# Designing a minibinder against a Ligilactobacillus iron-sulfur cluster biosynthesis protein

A phenylalanine on a loop, just past a short strand, is the landmark of this site on the target, an iron-sulfur cluster biosynthesis family protein from an unclassified Ligilactobacillus. The starting design, a 93-residue minibinder, surrounded that ring with its second and third helices and its first strand.

Target sequence: MKLTVTAAAEEKLAKYNTPGTLFVLDFEDGVGLSKQGSGTCSFDKEFTLVIADHQTDLSDYQKQLDATYGTWYYKGYSAAFMDSDMTLTVNPRYSNLELKGNRSGLLSADLRIKDVRGKQLTPAHIEE

Starting design: GLLRIMLKKFEKFMRKNAKNPKNSRAFKIKIFLFLKALIPYLQKEYGLSYLEAYKAKKEFAKSLEMDRKKKTVTYTDPETGEVKEFPFKEVKN

The predicted pose of the binder on its target:
């Protein structure tokens, strides 16, 4: 599973990409590093870009993307919502990150960044 | 419009799938699969471009919220604020 990170997207990520930085494409299924303590869930954002490091508990993120920039992990079962060839790019008008796929087209119109480095986060657990 | 069409399909989806979900996470994943399937449906049945279908699906998805403690999915009409609530039941394995 490939991820092409465009030069414009690299520019936006450069401030995060220090030695030891790990990127996570976190599927918003109610469990994971991007979730913060809520009993309710929305369906309008499928993914969040999480900035992590080697101290972050990544036990749920066992798969790695073949990326052109950075080291990227994801939850294996989220592959059903991804394409085999994806591109992370910047919308030239609004300067937001977009995730695109070779089959699906636009996978995320506004990929948000959440930096969890240096924090002790416990992934939210779905009851049952 | 398109929201009403997607809502009718979602009501049918809920009637078929809300009785016996394994748990709330598994059911959230089924809802994501339903939402993903709306895009090719809208393209085929209404001639929408991918971007048009994506935007319609996103607006519908934005109108949905799952409450895991109450075991409900709520649709809120973005123009009227009118609310439809859809309960779901977990089945003990």
């Amino acid at each position: 599973m490939k991820l092409t990170v465009t030069a414009a997207a690299e520019e936006k990520l450069a401030k995060y990409n220090t030695p030891g930085t790990l990127f996570v494409l976190d599927f918003e299924d109610g469990v994971g590093l991007s979730k913060q303590g809520s009993g309710t869930c929305s369906f309008d954002k499928e993914f969040t870009l999480v900035i992590a490091d080697h101290q972050t508990d990544l036990s749920d993120y066992q798969k790695q993307l073949d990326a052109t920039y950075g080291t990227w992990y994801y939850k294996g079962y989220s592959a059903a919502f991804m394409d085999s060839d994806m591109t992370l790019t910047v919308n030239p008008r609004y300067s937001n990150l977009e995730l695109k796929g070779n089959r699906s087209g636009l996978l995320s119109a506004d990929l948000r960044i959440k930096d969890v480095r240096g924090k002790q986060l416990t992934p939210a657990h779905i009851e049952e | 419009g398109l929201l009403r069409i997607m809502l009718k399909k979602f009501e049918k989806f809920m009637r078929k799938n809300a009785k016996n979900p394994k748990n709330s996470r598994a059911f959230k994943i089924k809802i994501f699969l339903f939402l993903k399937a709306l895009i090719p449906y809208l393209q085929k049945e209404y001639g929408l471009s991918y971007l048009e279908a994506y935007k319609a699906k996103k607006e519908f998805a934005k109108s949905l919220e799952m409450d895991r403690k109450k075991k409900t999915v709520t649709y809120t009409d973005p123009e009227t604020g009118e609310v439809k609530e859809f309960p779901f039941k977990e089945v003990k394995n």

All structures and effects described here were predicted computationally and, though plausible, remain unverified by experiment. Each step modified the best design so far and was compared with it. Residues belong to the binder unless marked as the target's.

## Step 1: Arg61 and Ser67

The first step put arginine in place of Ala61, which lay against target Phe43 from helix 3, and serine in place of Asp67, which touched target Thr40 from strand 1. Predicted binding was far weaker, and the binder could not be placed reliably. Arginine may have been too bulky beside the ring, though the serine could also have contributed.

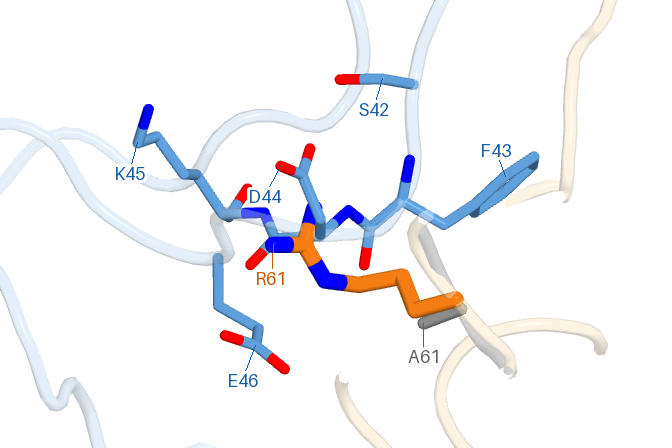
Arginine in place of Ala61, overlaid on the earlier pose near target Phe43 and Asp44, with the old side chain gray, the new one orange and target residues blue. These views use one predicted model apiece and draw its polar contacts as dashes; some don't hold up in repeat predictions, and the text doesn't count them.

## Step 2: Ile35 and Gln66

Isoleucine in place of Leu35 (helix 2) came with glutamine in place of Met66 (strand 1). Both original residues touched target Phe43, and Met66 also paired its backbone with target Cys41. The predicted effect was strongly negative, leaving no dependable binding arrangement. A polar amide and a differently branched side chain probably made a poorer hydrophobic pocket for the ring.

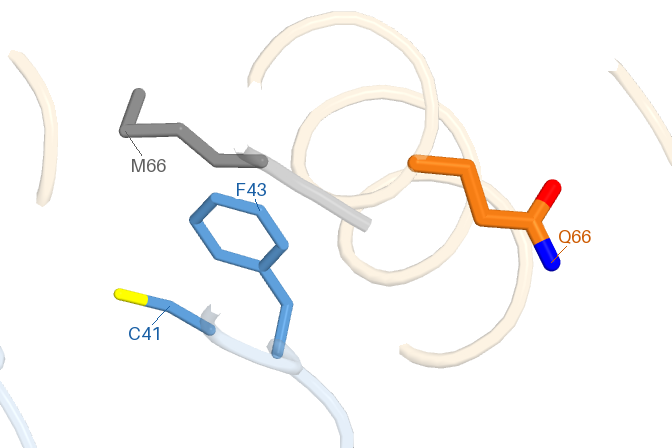
Glutamine in place of Met66, overlaid on the earlier pose beside target Cys41 and Phe43.

## Step 3: Lys24 and Tyr62

This step tried lysine in place of Ser24, which grazed target Ile126 and Glu127 from helix 2, and tyrosine in place of Lys62, which met target Asp44 from helix 3. Predicted binding was weaker and the binder's position uncertain. Removing a positive charge beside the aspartate may have been costly.

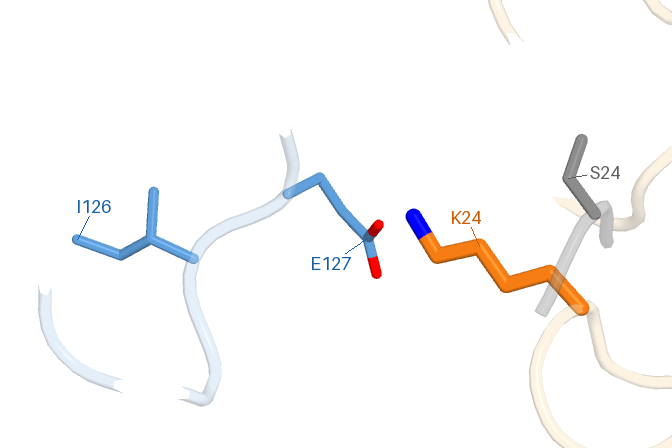
Lysine in place of Ser24, near target Ile126 and Glu127.

## Step 4: Val31 and Phe50

Valine went in place of Ile31, a helix 2 contact of target Phe43, and phenylalanine in place of Tyr50, which hydrogen-bonded from helix 3 to the backbone of target Ser104 and Leu106. The predicted effect was negative, and no trustworthy pose emerged. Valine offers less packing surface and phenylalanine lacks the hydroxyl, so either loss could have mattered.

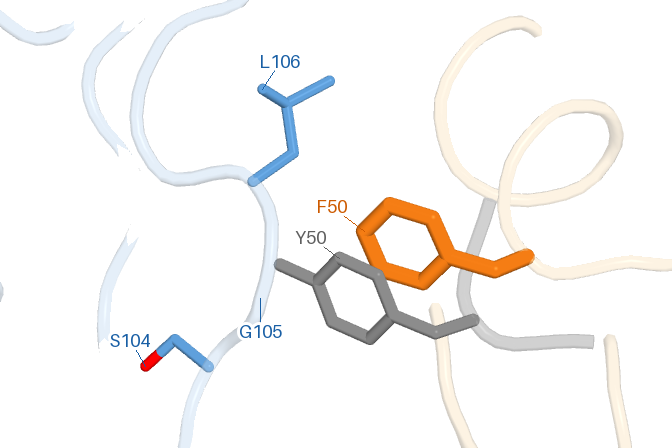
Phenylalanine in place of Tyr50, beside target Ser104, Gly105 and Leu106.

## Step 5: His50 and Arg65

Histidine in place of Tyr50 changed the same loop contact, while arginine in place of Glu65 changed a strand 1 residue hydrogen-bonded to target Thr40. Predicted binding was stronger, and both substitutions were carried forward. His50 kept the bonds to target Ser104 and Leu106, while Arg65 kept the bond to target Thr40 and reached target Ser42. A compact polar ring may have suited the loop, or added positive charge this acidic site.

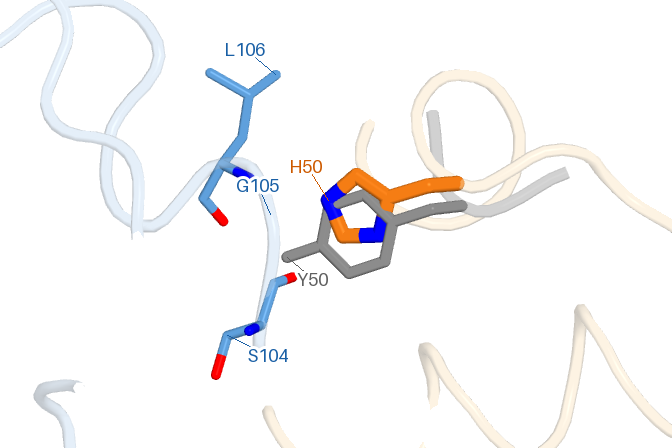
Histidine in place of Tyr50, beside target Ser104, Gly105 and Leu106.

## Step 6: Trp62 and Lys68

Tryptophan in place of Lys62, next to target Asp44, accompanied lysine in place of Arg68, a loop residue that touched target Ile126 and paired its backbone with target Gly39. Predicted binding weakened. Trp62 still met the aspartate, and Lys68 kept the backbone bond but lost the isoleucine contact. As in step 3, an aromatic ring may have been a poorer neighbour for a carboxylate.

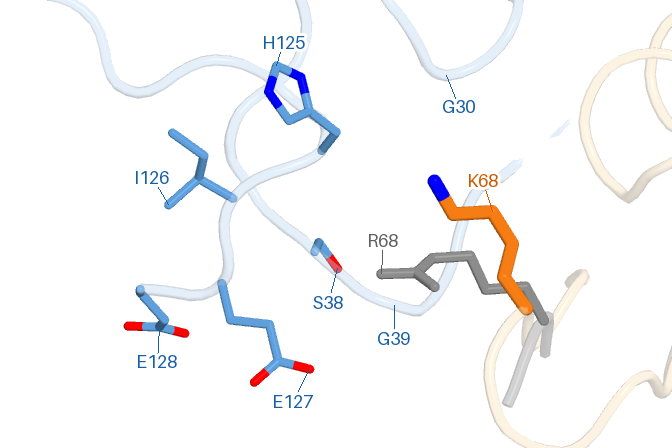
Lysine in place of Arg68, near target Gly39 and Ile126.

## Step 7: Lys35 and Lys54

Lysine went in place of both Leu35, against target Phe43, and Tyr54, a helix 3 residue resting on target Leu106 and Ala109. The predicted effect was severely negative, with no reliable placement of the binder. Burying charges against these nonpolar side chains was probably expensive.

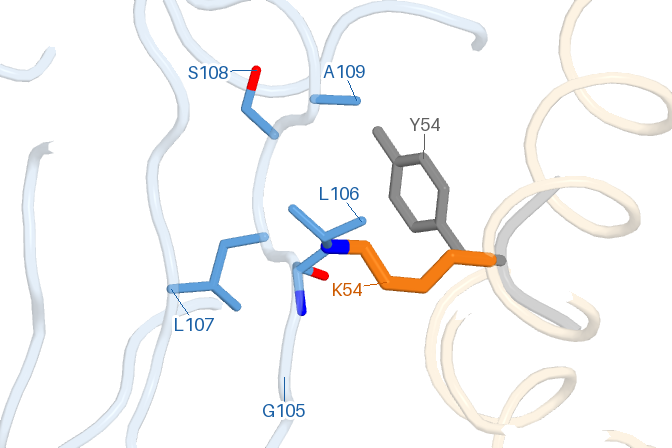
Lysine in place of Tyr54, overlaid on the earlier pose near target Leu106 and Ala109.

## Step 8: Pro25 and Phe31

Helix 2 received proline in place of Arg25 and phenylalanine in place of Ile31. The arginine had formed a salt bridge with target Asp29 and contacted target Val31 and Tyr77, while the isoleucine touched target Phe43. Predicted binding was weaker. Phe31 still met that ring, but Pro25 made no lasting contact, and Lys28 left target Cys41 and Phe43 as it took over the salt bridge. Proline may also have disturbed the helix.

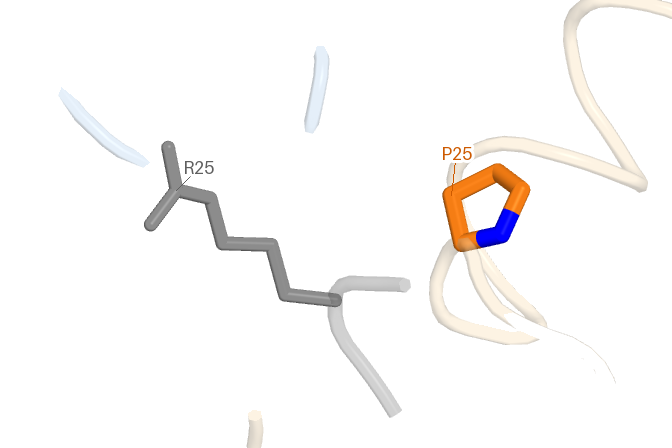
Proline in place of Arg25, with the old binder overlaid on the new pose and no target residue close enough to show.

## Step 9: Tyr32, Lys33 and Gly36

This helix 2 variant had tyrosine in place of Phe32, lysine in place of Leu33 and glycine in place of Lys36. Phe32 had nestled among target Phe27, Phe43 and Phe81, Leu33 had touched target Phe81, and Lys36 had bonded to the backbone of target Ala80. The predicted effect was negative. The binder shifted, bringing Tyr32 and Lys33 against target Tyr77 and moving Arg25's salt bridge to target Asp60. Added polarity may have suited this aromatic patch poorly.

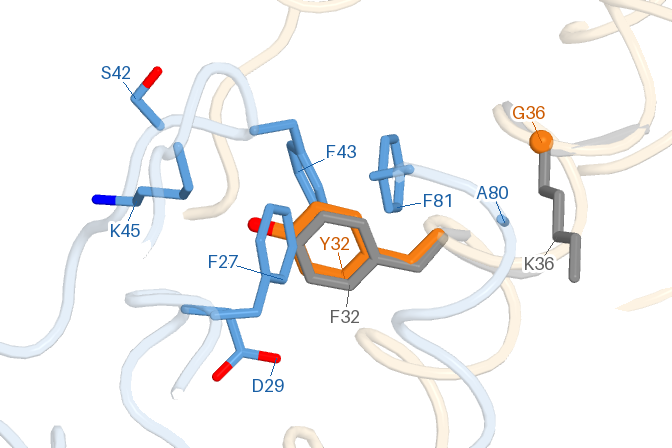
Tyrosine in place of Phe32 and glycine in place of Lys36, near target Phe27, Phe43 and Phe81, with the old binder overlaid on the new pose.

## Step 10: Leu32 and Trp36

Leucine in place of Phe32, within the aromatic cluster, was paired with tryptophan in place of Lys36, the partner of target Ala80. Binding was predicted to be weaker. Leu32 still reached the target's phenylalanines and Trp36 lay against target Glu46, Phe81 and Leu107, but Arg68 lost its backbone bond to target Gly39. The new packing apparently did not offset the loss of that bond or of Phe32's ring.

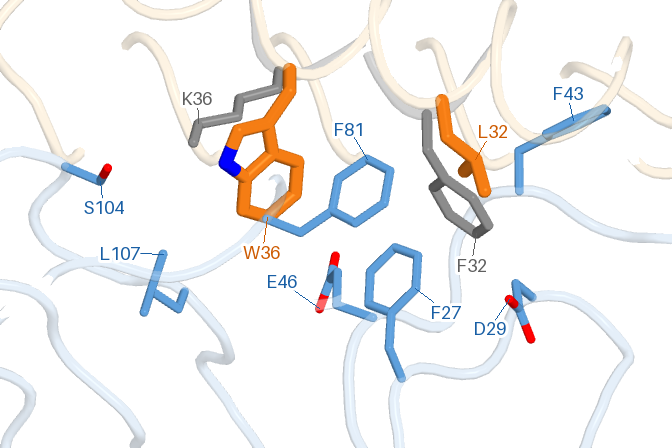
Leucine in place of Phe32 and tryptophan in place of Lys36, near target Phe43, Phe81 and Leu107.

## Step 11: Ile28, Glu43 and Lys59

Isoleucine went in place of Lys28, which had touched target Asp29, Cys41 and Phe43 from helix 2 and bonded to the backbone of target Glu28. Glutamate in place of Gln43 and lysine in place of Glu59 altered helical positions without lasting target contacts. The predicted effect was positive, and this became the best design so far. Ile28 rested on target Asp29 and Cys41, Lys36 switched its hydrogen bond to target Ser104, and Glu43 and Lys59 stayed off the interface. Isoleucine was perhaps easier to bury than lysine, although the other charge changes may have helped.

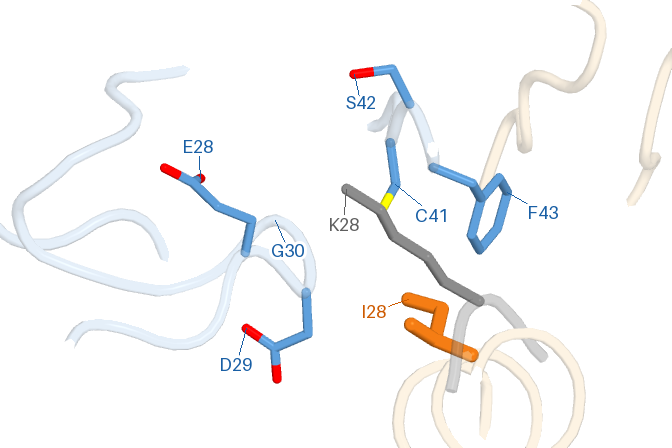
Isoleucine in place of Lys28, near target Asp29 and Cys41.

## Step 12: Tyr32 and Gly36

Tyrosine in place of Phe32, in the aromatic cluster, returned with glycine in place of Lys36, now bonded to target Ser104. Predicted binding was weaker. Tyr32 kept the aromatic contacts and hydrogen-bonded to the backbone of target Glu28, Ser42 and Lys45, but Gly36 had no steady partner and Arg25 lost its salt bridge. The new bonds may not have repaid the cost of burying a hydroxyl.

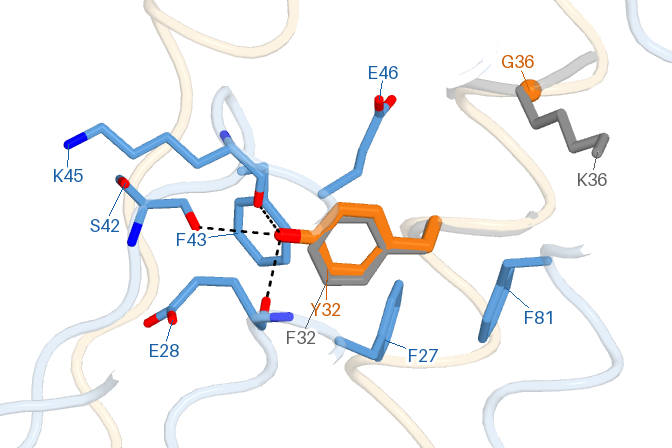
Tyrosine in place of Phe32 and glycine in place of Lys36, near target Glu28, Ser42, Phe43 and Lys45.

## Step 13: Val29 and Ile32

Valine in place of Ile29, which touched target Tyr77 and Phe81 from helix 2, joined isoleucine in place of Phe32 in the neighbouring cluster. A large negative effect was predicted. Val29 lost target Tyr77, while Ile32 kept the phenylalanines but lost target Glu28 and Glu46. The smaller side chains probably left the patch underfilled.

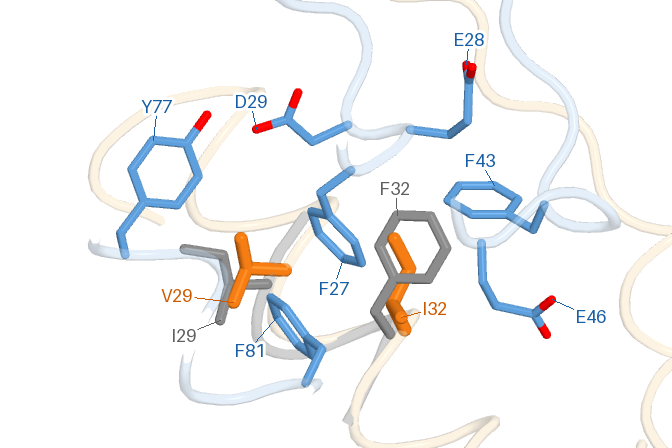
Isoleucine in place of Phe32 and valine in place of Ile29, among target Phe27, Phe43, Tyr77 and Phe81.

## Step 14: Glu25 and Gln50

Glutamate went in place of Arg25, the salt-bridge partner of target Asp29, and glutamine in place of His50, which lay along target Gly105 and Leu106. Predicted binding was about the same, and neither was kept. Glu25 touched target Tyr77, and Gln50 touched target Leu106 without the former hydrogen bond. New bonds from Lys36 to target Phe81's backbone and from Tyr54 to target Glu46 may have compensated.

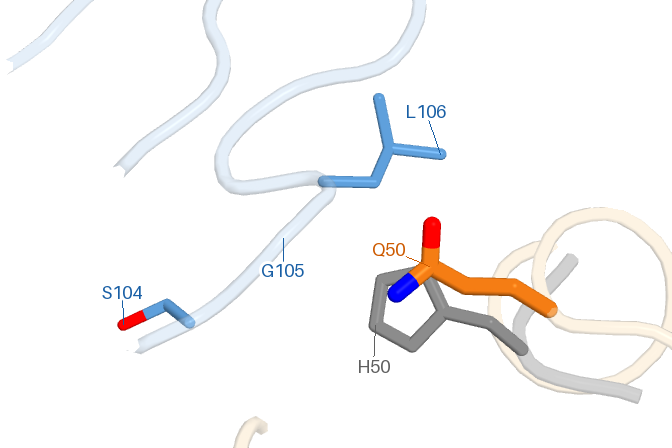
Glutamine in place of His50, beside target Ser104, Gly105 and Leu106.

## Step 15: Leu25 and Val32

Next came leucine in place of the salt-bridging Arg25 and valine in place of Phe32 in the aromatic cluster. Predicted binding was much weaker. Leu25 lay against target Asp29 and Tyr77, and Val32 reached only the phenylalanines. Since step 14 had tolerated losing Arg25, the small valine, also a poor helix former, was the likelier cause.

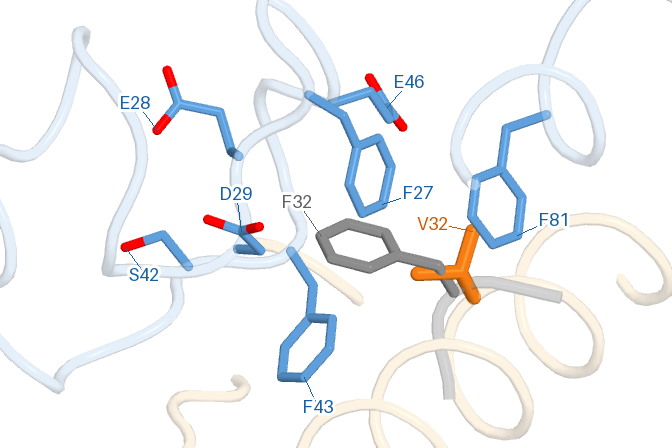
Valine in place of Phe32, among target Phe27, Phe43 and Phe81.

## Step 16: His61 and Lys65

Histidine in place of Ala61, against target Phe43, was combined with lysine in place of Arg65, against target Thr40. The predicted effect was strongly negative. Lys65 kept its contact and His61 hydrogen-bonded to target Glu46 and the backbone of target Phe43, yet Leu35 lost touch with that ring. As in step 1, a larger residue at position 61 may have crowded the pocket.

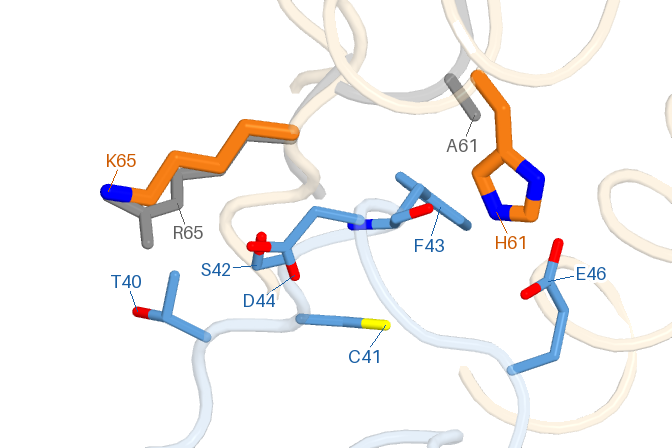
Histidine in place of Ala61 and lysine in place of Arg65, near target Thr40, Phe43 and Glu46.

## Step 17: Gly65 and Gly68

Glycine went in place of both Arg65, on target Thr40, and Arg68, on target Gly39. The predicted effect was roughly neutral, so the best design so far stood. Gly65 only brushed target Cys41 and Phe43, while Gly68 preserved the backbone bond to target Gly39. This stretch seemed to depend little on either arginine side chain.

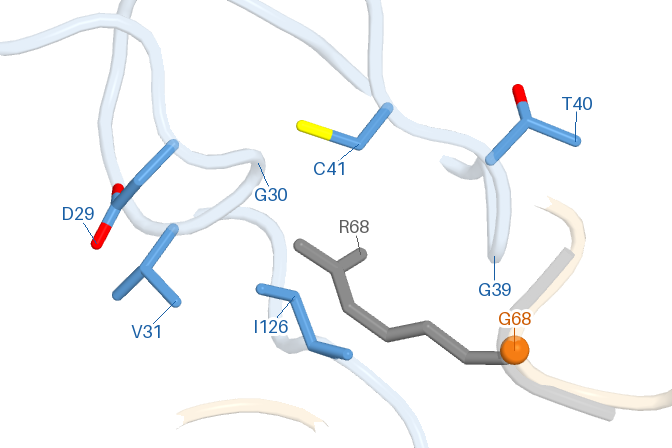
Glycine in place of Arg68, near target Gly39 and Thr40.

## Step 18: Gly36 and Val57

Glycine in place of Lys36, which bonded to target Ser104, came with valine in place of Lys57, which formed a salt bridge from helix 3 to target Glu46. Predicted binding was stronger, and both were kept. Gly36 and Val57 only grazed target Phe81, but the binder shifted: Arg25 paired with target Asp60, Ile28 reached target Val31 and Phe32 met target Asp29. Removing the long, charged side chains may have let the helices settle differently. The result also suggested that glycine was not the main problem in steps 9 and 12.

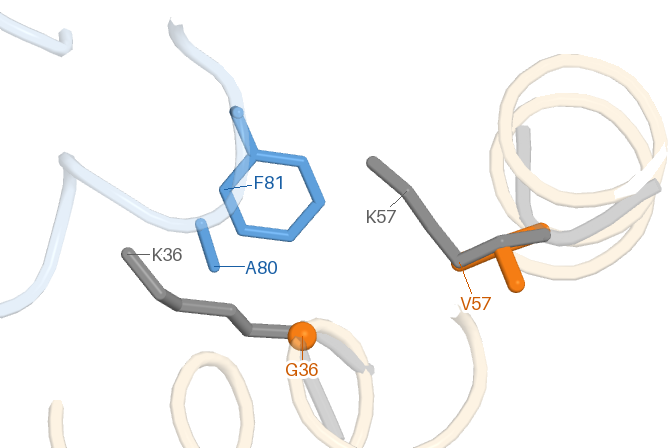
Glycine in place of Lys36 and valine in place of Lys57, near target Ala80 and Phe81, with the old binder overlaid on the new pose.

## The final design

Step 18 gave the best design overall, with far stronger predicted binding than the start. It carried Ile28, Gly36, Glu43, His50, Val57, Lys59 and Arg65.

Final sequence: GLLRIMLKKFEKFMRKNAKNPKNSRAFIIKIFLFLGALIPYLEKEYGLSHLEAYKAVKKFAKSLRMDRKKKTVTYTDPETGEVKEFPFKEVKN

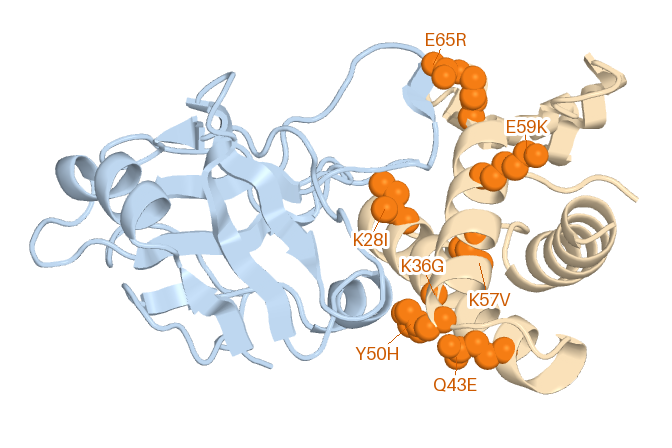
The final complex, with the target pale blue, the binder pale orange and side chains that differ from the start as orange spheres.

## What this target wants from a binder

The predictions favored a hydrophobic pocket around target Phe43, finally lined by Ile31, Phe32, Ala61, Leu64, Met66 and Val73, with backbone hydrogen bonds to target Cys41 and Phe43. Phenylalanine was preferred at position 32, where it also met target Phe27, Tyr77 and Phe81, and small alanine at position 61. Because substitutions always came in groups, these individual preferences are inferences.

Around that core, the favored design had isoleucines at 28 and 29 against target Val31, a hydrogen-bonding ring at 50 beside target Ser104, and tyrosine at 54 on target Phe81 and Leu107. Positions 36 and 57 did well when both were small and uncharged. At the rim, Arg25 paired with target Asp60, Glu43 with target Arg103 and Lys58 with target Asp44.

The predictions argued against smaller or more polar residues at 32, bulk at 61, aromatic rings at 62, and charge or polarity in the pocket lining. Extra hydrogen bonds did not rescue variants that altered this core.